Editing a nanobody against acyloxyacyl hydrolase

Target, acyloxyacyl hydrolase from Limisphaerales: MPALAGPDEPWNLQPTLAGWHASLAINQRGRDMGAGEAFAWWRLPWTWTRPSGWAIEPHLAAGLGWLGGRGETAGTFRLGPAFSVRPPESPFWIELGISPTLLTRHTFGGLNLGINFQFTSYAGMNWDVTRHLGLGYRFEHMSNASLSSHNPGLNSHTFTIYYRF

Starting nanobody: EVQLVESGGGVVQPGGSLRLSCVASRITDDDLYIAWYRQTPGNQRDWLATIIDEHYIRYADSVKGRFTVSRDNAKNTVYLQMNSLRPEDTALYYCRDIIEDYWGQGTLVTVSS

Structure prediction before any mutation:
Amino acid sequence: MPALAGPDEPWNLQPTLAGWHASLAINQRGRDMGAGEAFAWWRLPWTWTRPSGWAIEPHLAAGLGWLGGRGETAGTFRLGPAFSVRPPESPFWIELGISPTLLTRHTFGGLNLGINFQFTSYAGMNWDVTRHLGLGYRFEHMSNASLSSHNPGLNSHTFTIYYRF
Amino acid sequence: EVQLVESGGGVVQPGGSLRLSCVASRITDDDLYIAWYRQTPGNQRDWLATIIDEHYIRYADSVKGRFTVSRDNAKNTVYLQMNSLRPEDTALYYCRDIIEDYWGQGTLVTVSS
Repeated sequence: MPALAGPDEPWNLQPTLAGWHASLAINQRGRDMGAGEAFAWWRLPWTWTRPSGWAIEPHLAAGLGWLGGRGETAGTFRLGPAFSVRPPESPFWIELGISPTLLTRHTFGGLNLGINFQFTSYAGMNWDVTRHLGLGYRFEHMSNASLSSHNPGLNSHTFTIYYRF
Repeated sequence: EVQLVESGGGVVQPGGSLRLSCVASRITDDDLYIAWYRQTPGNQRDWLATIIDEHYIRYADSVKGRFTVSRDNAKNTVYLQMNSLRPEDTALYYCRDIIEDYWGQGTLVTVSS
């Protein structure tokens, strides 16, 4: 059995972060599309640090919400790896991630996302405003990675409010 | 407003140990985002360690394995335990609240025979 870097303690099932995302589509095909979701992050047992003190921490991120526009709405669920990239001495930190994403529908008026299964990738910045409350922004790209021949994609500005446990 | 007061500095022989304290006078709240730094004359402050919570504790490579950060929330205190001290550890040591960007006054550590 390969030796993985385990946690200093057993897996902690309490989330590290939880909160809300709100998104507005910015690409022409996605005009009038918006989204909202409740989300949580759980810290995974690995941490990578540099001599400078910068650290990368992987998490499992999950979100449940909606995608709507053009008179139609889909439920959304996503689950995937997320990474915090944190400097040693700043309340600002970077997030990166990619989540397999499931939609309950993939058509919205004339917009067709191809299939219900998508991948949402993102990069953003977060600000720990207090010891528990934070705000963030991220750019998101959602597409089906050419699993369907019809893959227009959806790009969004996403804004975050989160609580750190 | 939170004020931070460092203490525990002093003179110690090489190989010795000291424990520094960073005491916060709180306006509110449970957890402090505390980082420790040190400064020698003519140089910028060097980052040593950060504690956010019990799961986020980070150390600079120069002190990893010799220094340990811990917290006692009941006393609003963060500690820096310094072991196996060397003459190059001689410096003025500061704690900093990363969220509010408050610094303490510093406490002097001298490692000398």

The target site spans strands bearing R43, E57, R86, D128 and R164, and loops that include P87 to P91 and V129 to H132. At the start, binder Y37, W47, R96 and I98 gather around target E89, while CDR2 lies against the strands. Numbering is sequential along each chain.

All structures and binding changes here are computed predictions, not measurements. Each candidate is one edit to the incumbent, the best design so far.

1. Is Y56F bad news for binding? No, predicted binding rises. In CDR2, binder Y56 rests against target E57 and R86, whereas phenylalanine, lacking the hydroxyl, keeps only the E57 contact. The salt bridge to target R131 also passes from binder D97 to D53. The site may prefer a plain aromatic ring, though the contacts do not settle why. Y56F is carried forward.

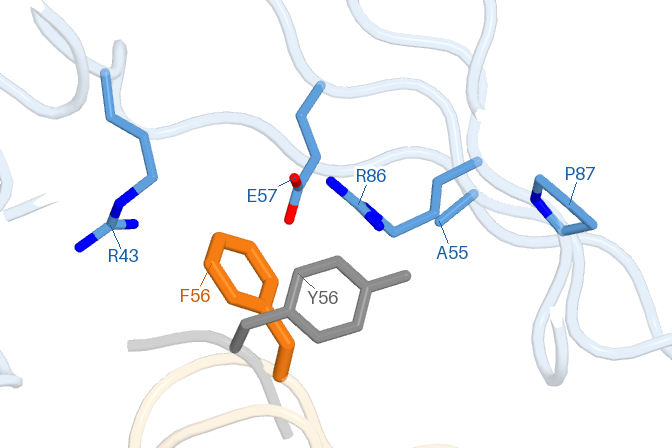
Y56F beside target E57 and R86, with the old side chain gray, the new one orange and target residues blue. The close-ups each come from a single predicted structure, whose polar contacts are dashed; some don't hold up in repeat predictions, and the text doesn't count them.

2. With R58K, does the binder become less sticky toward the target? Yes, it is predicted to be less sticky. Binder R58, in CDR2, touches target A55 and forms a salt bridge with E57. Lysine touches target T49 and A55 but loses the bridge, suggesting that the same charge cannot replace arginine's reach and shape. The incumbent stays.

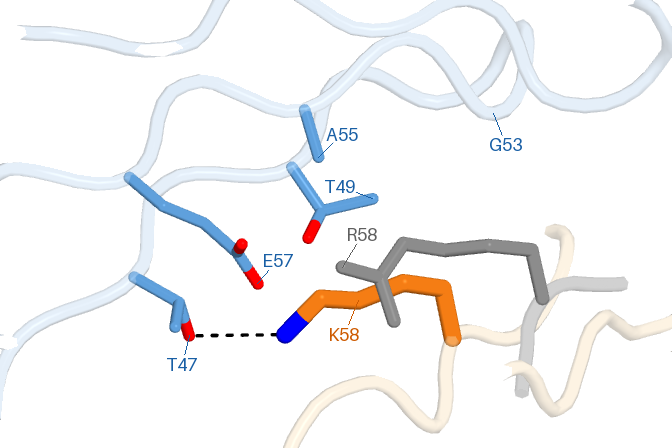
R58K with target T49, A55 and E57.

3. Were the binder to carry Y33R, how would it fare against the incumbent? Likely far worse. Binder Y33, in CDR1, lies against target D128 and R131, and with arginine there the binder has no reliable placement. Repulsion from nearby target R86, R131 and R164 is a plausible cause. The edit is dropped.

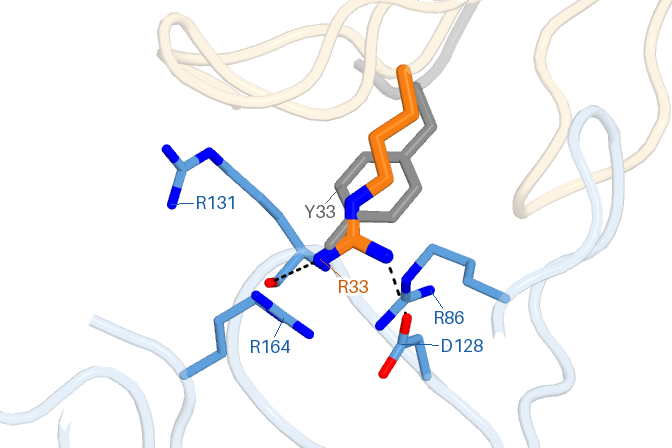
Y33R among target R86, D128, R131 and R164.

4. If we swap in I52R, does the binder hold on any differently? Yes, its modelled hold improves. Binder I52, in CDR2, touches target R86. Arginine instead leans on target R164, close to the like charges of R43, R86 and R164, so local chemistry hardly explains the gain. Shifts elsewhere may contribute: target R131 gains a backbone hydrogen bond from binder D31 and trades its salt bridge with binder D53 for one with D97, although binder R58 loses its bridge to target E57. I52R joins Y56F in the incumbent.

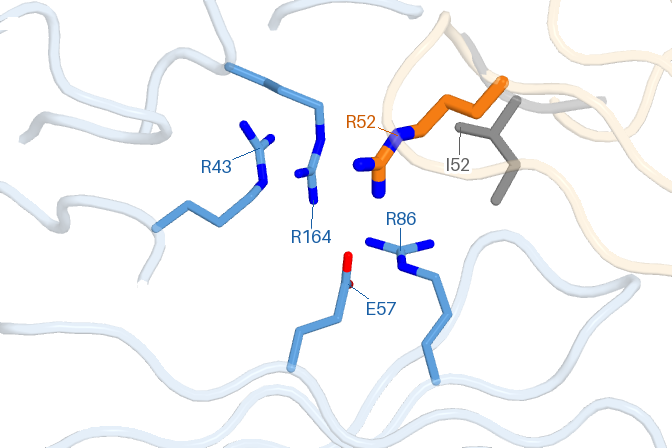
I52R near target R43, R86 and R164.

5. Is I99M beneficial, detrimental or neutral? Strongly detrimental, by prediction. Binder I99, in CDR3, sits against target D128 and T130, while the methionine variant cannot be placed with confidence. A branched side chain may brace this spot better than a flexible one. The binder keeps I99.

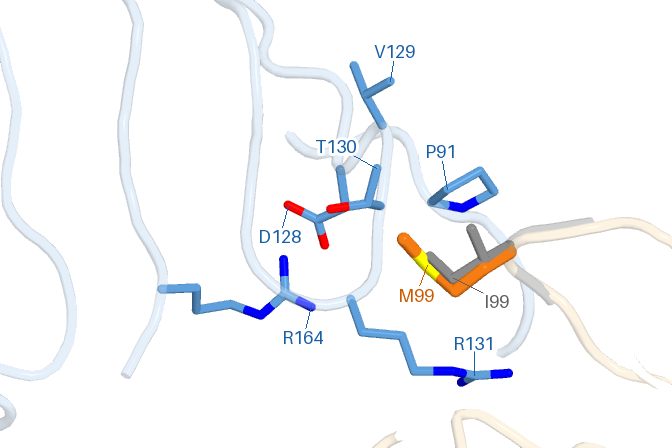
I99M beside target D128 and T130.

6. Is R52Y bad news for binding? Yes, predicted binding suffers badly. Binder R52 touches target R164 amid positive charges, yet replacing it with a neutral ring leaves no dependable complex. Tyrosine may be too rigid or broad for the space. The incumbent stands.

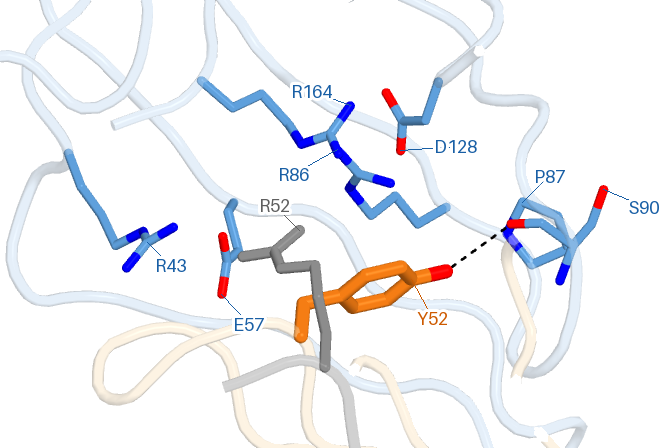
R52Y with target R43, R86 and R164.

7. Does Y33K make the binder less sticky? Yes, it is expected to be much less sticky. Binder Y33 now donates or accepts a hydrogen bond at target R86, and the lysine variant finds no convincing fit. As with Y33R, a positive charge here probably clashes with the target's arginines. The edit is set aside.

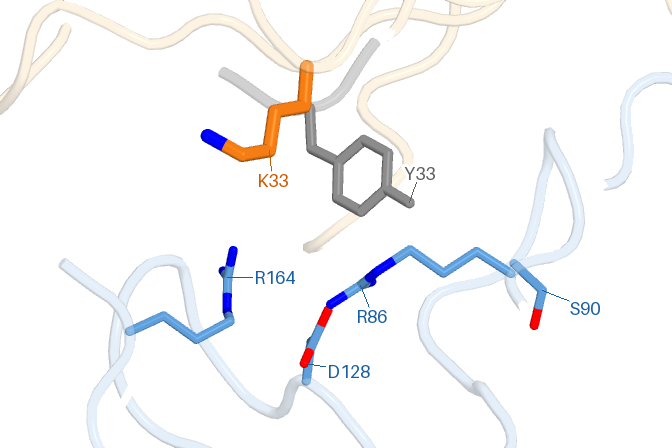
Y33K near target R86, D128 and R164.

8. How would a binder carrying I98K fare relative to the incumbent? Likely much worse. Binder I98, in CDR3, nestles against target E89, S90 and P91. Lysine might seem a partner for that glutamate, but the resulting arrangement is uncertain, suggesting that nonpolar packing matters more here. The binder retains I98.

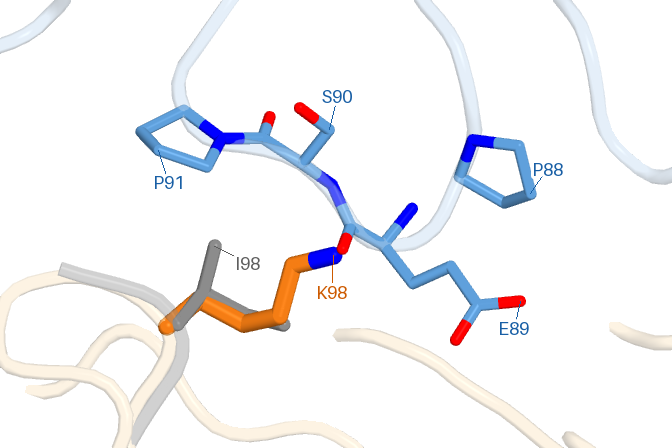
I98K laid onto the earlier design's pose, beside target E89, S90 and P91.

9. Does swapping in T50F change the binder's hold? Yes, its computed hold weakens sharply. Binder T50, in CDR2, touches target P88 and hydrogen-bonds to its backbone. With phenylalanine, no trustworthy binding mode emerges. The ring cannot make that bond and may also crowd the loop. The incumbent is unchanged.

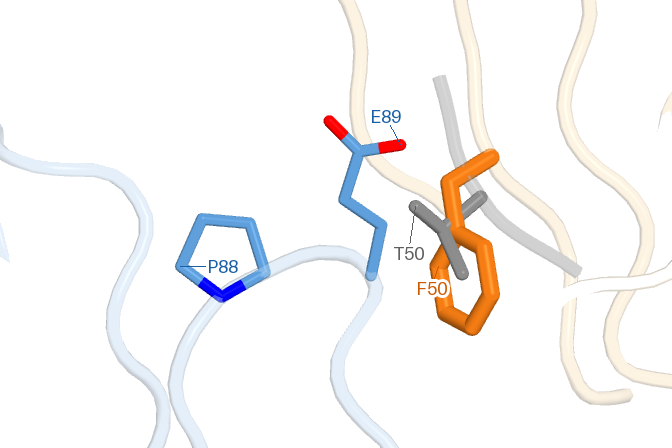
T50F next to target P88 and E89.

10. Which describes F56R: beneficial, detrimental or neutral? Detrimental, by a large predicted margin. Binder F56 now lies against target E57 and R86, and the arginine variant has no clear docking position. Although arginine could pair with target E57, losing the ring and facing target R86 may cost more. The edit is discarded.

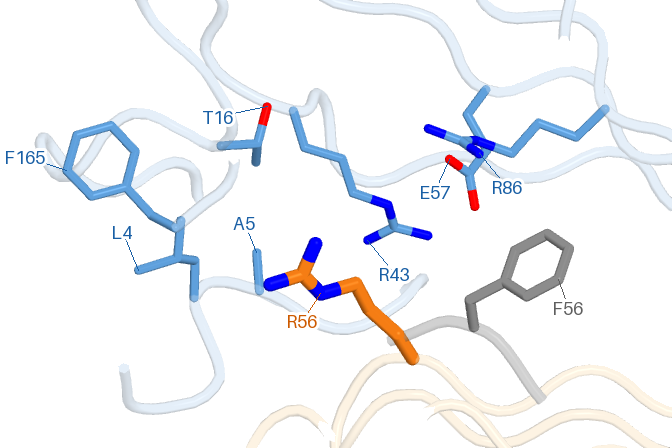
F56R with target R43, E57 and R86.

11. Is R52K bad news for binding? Yes, modelled binding suffers. Lysine gives up arginine's contact with target R164, hydrogen-bonds to the backbone of target P87 and stays near R86. Binder Y33 moves its hydrogen bond from target R86 to R164. Since the charge is unchanged, arginine's longer reach or flat tip probably matters. The binder keeps R52.

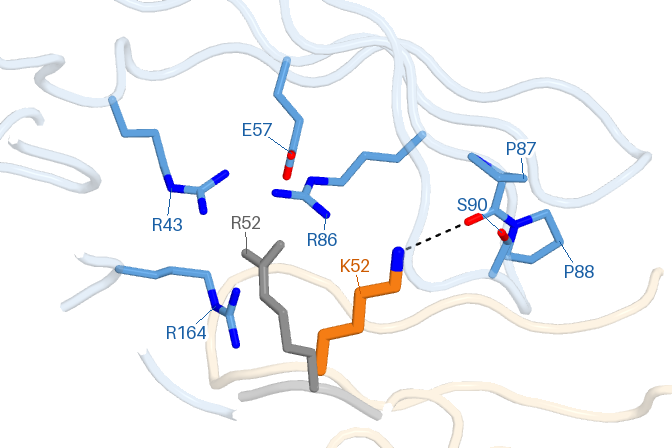
R52K near target R86, P87 and R164.

12. With Y33E, does the binder become less sticky? No, it is predicted to become stickier. Tyrosine's hydrogen bond to target R86 gives way to salt bridges with target R131 and R164, a charge match that also fits the results for Y33R and Y33K. Binder R52 stops leaning on target R164, bridges to D128 and hydrogen-bonds to the S90 backbone. Binder F56 trades target E57 for P88, and binder R58 leaves target A55. Y33E enters the incumbent.

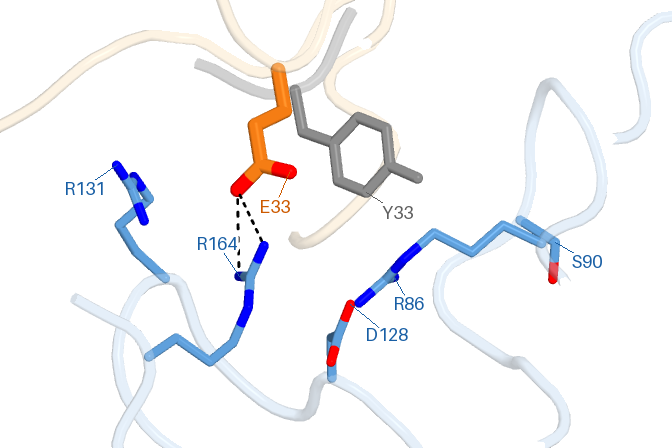
Y33E among target R86, R131 and R164.

13. Were the binder to carry E33Q, how would it compare with the incumbent? It would likely do far worse. Glutamine only grazes target R131 and R164, where glutamate forms salt bridges, and a bridge gained between binder D97 and target R131 does not compensate. The two side chains are similar in size, which points to the negative charge as the key. The binder retains E33.

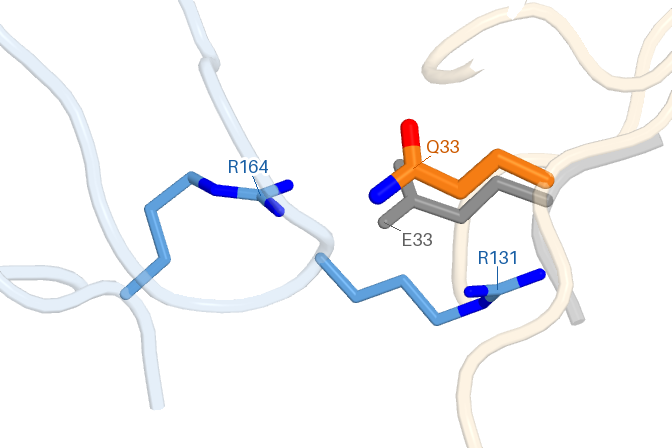
E33Q with target R131 and R164.

14. If we swap in F56M, does the binder grip any differently? Yes, it loses much of its predicted grip. Phenylalanine rests on target R86 and P88, while methionine lies against A55 and E57. Binder R58 regains target A55, but binder R96 loses its salt bridge to target E89. The ring may help seat the binder against that loop. The incumbent stays.

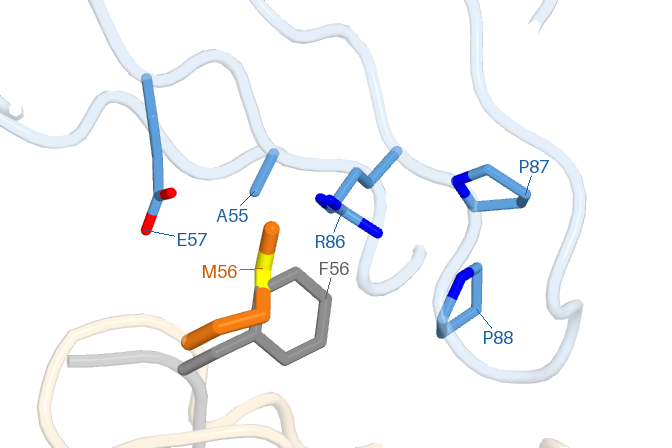
F56M beside target A55, E57, R86 and P88.

15. Would you call F56Y beneficial, detrimental or neutral? Severely detrimental, as computed. Restoring the hydroxyl to the ring that meets target R86 and P88 leaves the binder's placement unresolved. This agrees with the first candidate, and perhaps the polar group is awkward to accommodate. The binder keeps F56.

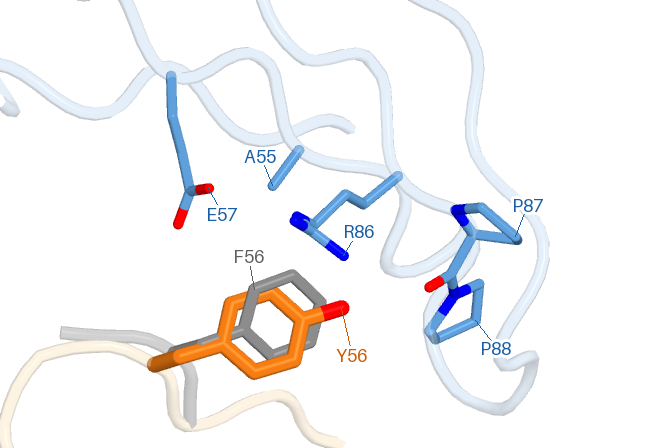
F56Y laid onto the earlier design's pose, near target E57, R86 and P88.

16. Is I98M bad news for binding? Yes, expected binding falls steeply. Binder I98 touches target E89, and methionine yields no credible complex. Together with I98K, this suggests that isoleucine's branched shape matters as well as its nonpolar character. The edit is not kept.

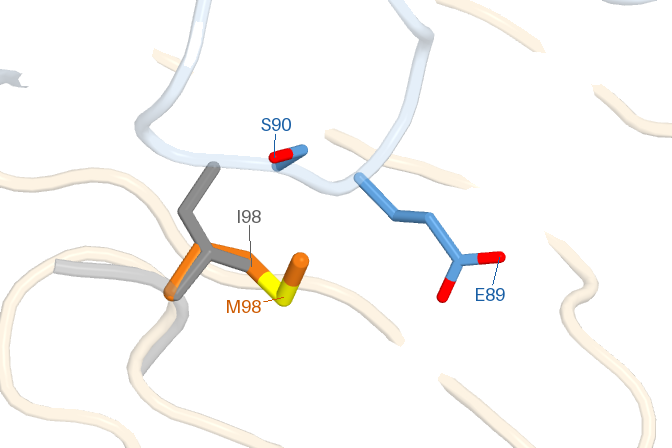
I98M laid onto the earlier design's pose, beside target E89 and S90.

The best design overall is candidate 12, carrying Y33E, I52R and Y56F: EVQLVESGGGVVQPGGSLRLSCVASRITDDDLEIAWYRQTPGNQRDWLATIRDEHFIRYADSVKGRFTVSRDNAKNTVYLQMNSLRPEDTALYYCRDIIEDYWGQGTLVTVSS

It is predicted to bind far better than the starting nanobody, with moderate confidence in the modelled interface.

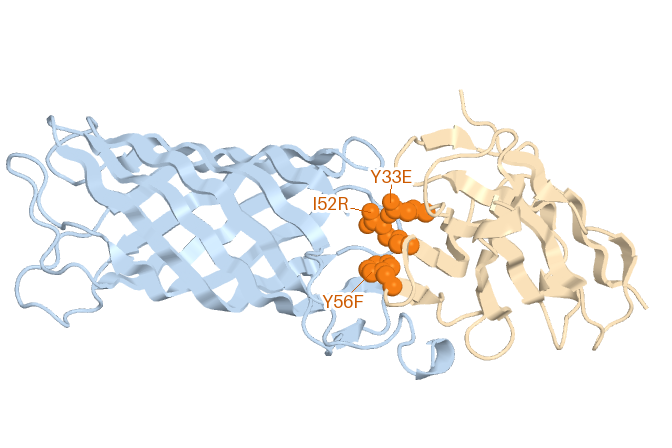
The final complex, with the target pale blue, the binder pale orange and side chains that differ from the start as orange spheres.

For this target, the predictions favor a negative charge at binder position 33, where glutamate pairs with target R131 and R164. They favor arginine at binder 52, which reaches target D128 and S90 once binder E33 is present, and phenylalanine at binder 56, against target R86 and P88. Arginine is preferred to lysine at binder 58, although its early salt bridge does not persist.

Target P88 and E89 appear to anchor the rest. Binder T50 offers the proline's backbone a small hydrogen-bond donor, while binder Y37, W47 and R96, never edited, surround the glutamate. Isoleucine is favored at binder 98 and 99, against target E89 and T130 respectively.

On the binder, the predictions argue against positive charge or glutamine at 33, a bulky ring at 50, tyrosine or lysine at 52, a hydroxyl or flexible chain at 56, and long unbranched side chains at 98 and 99.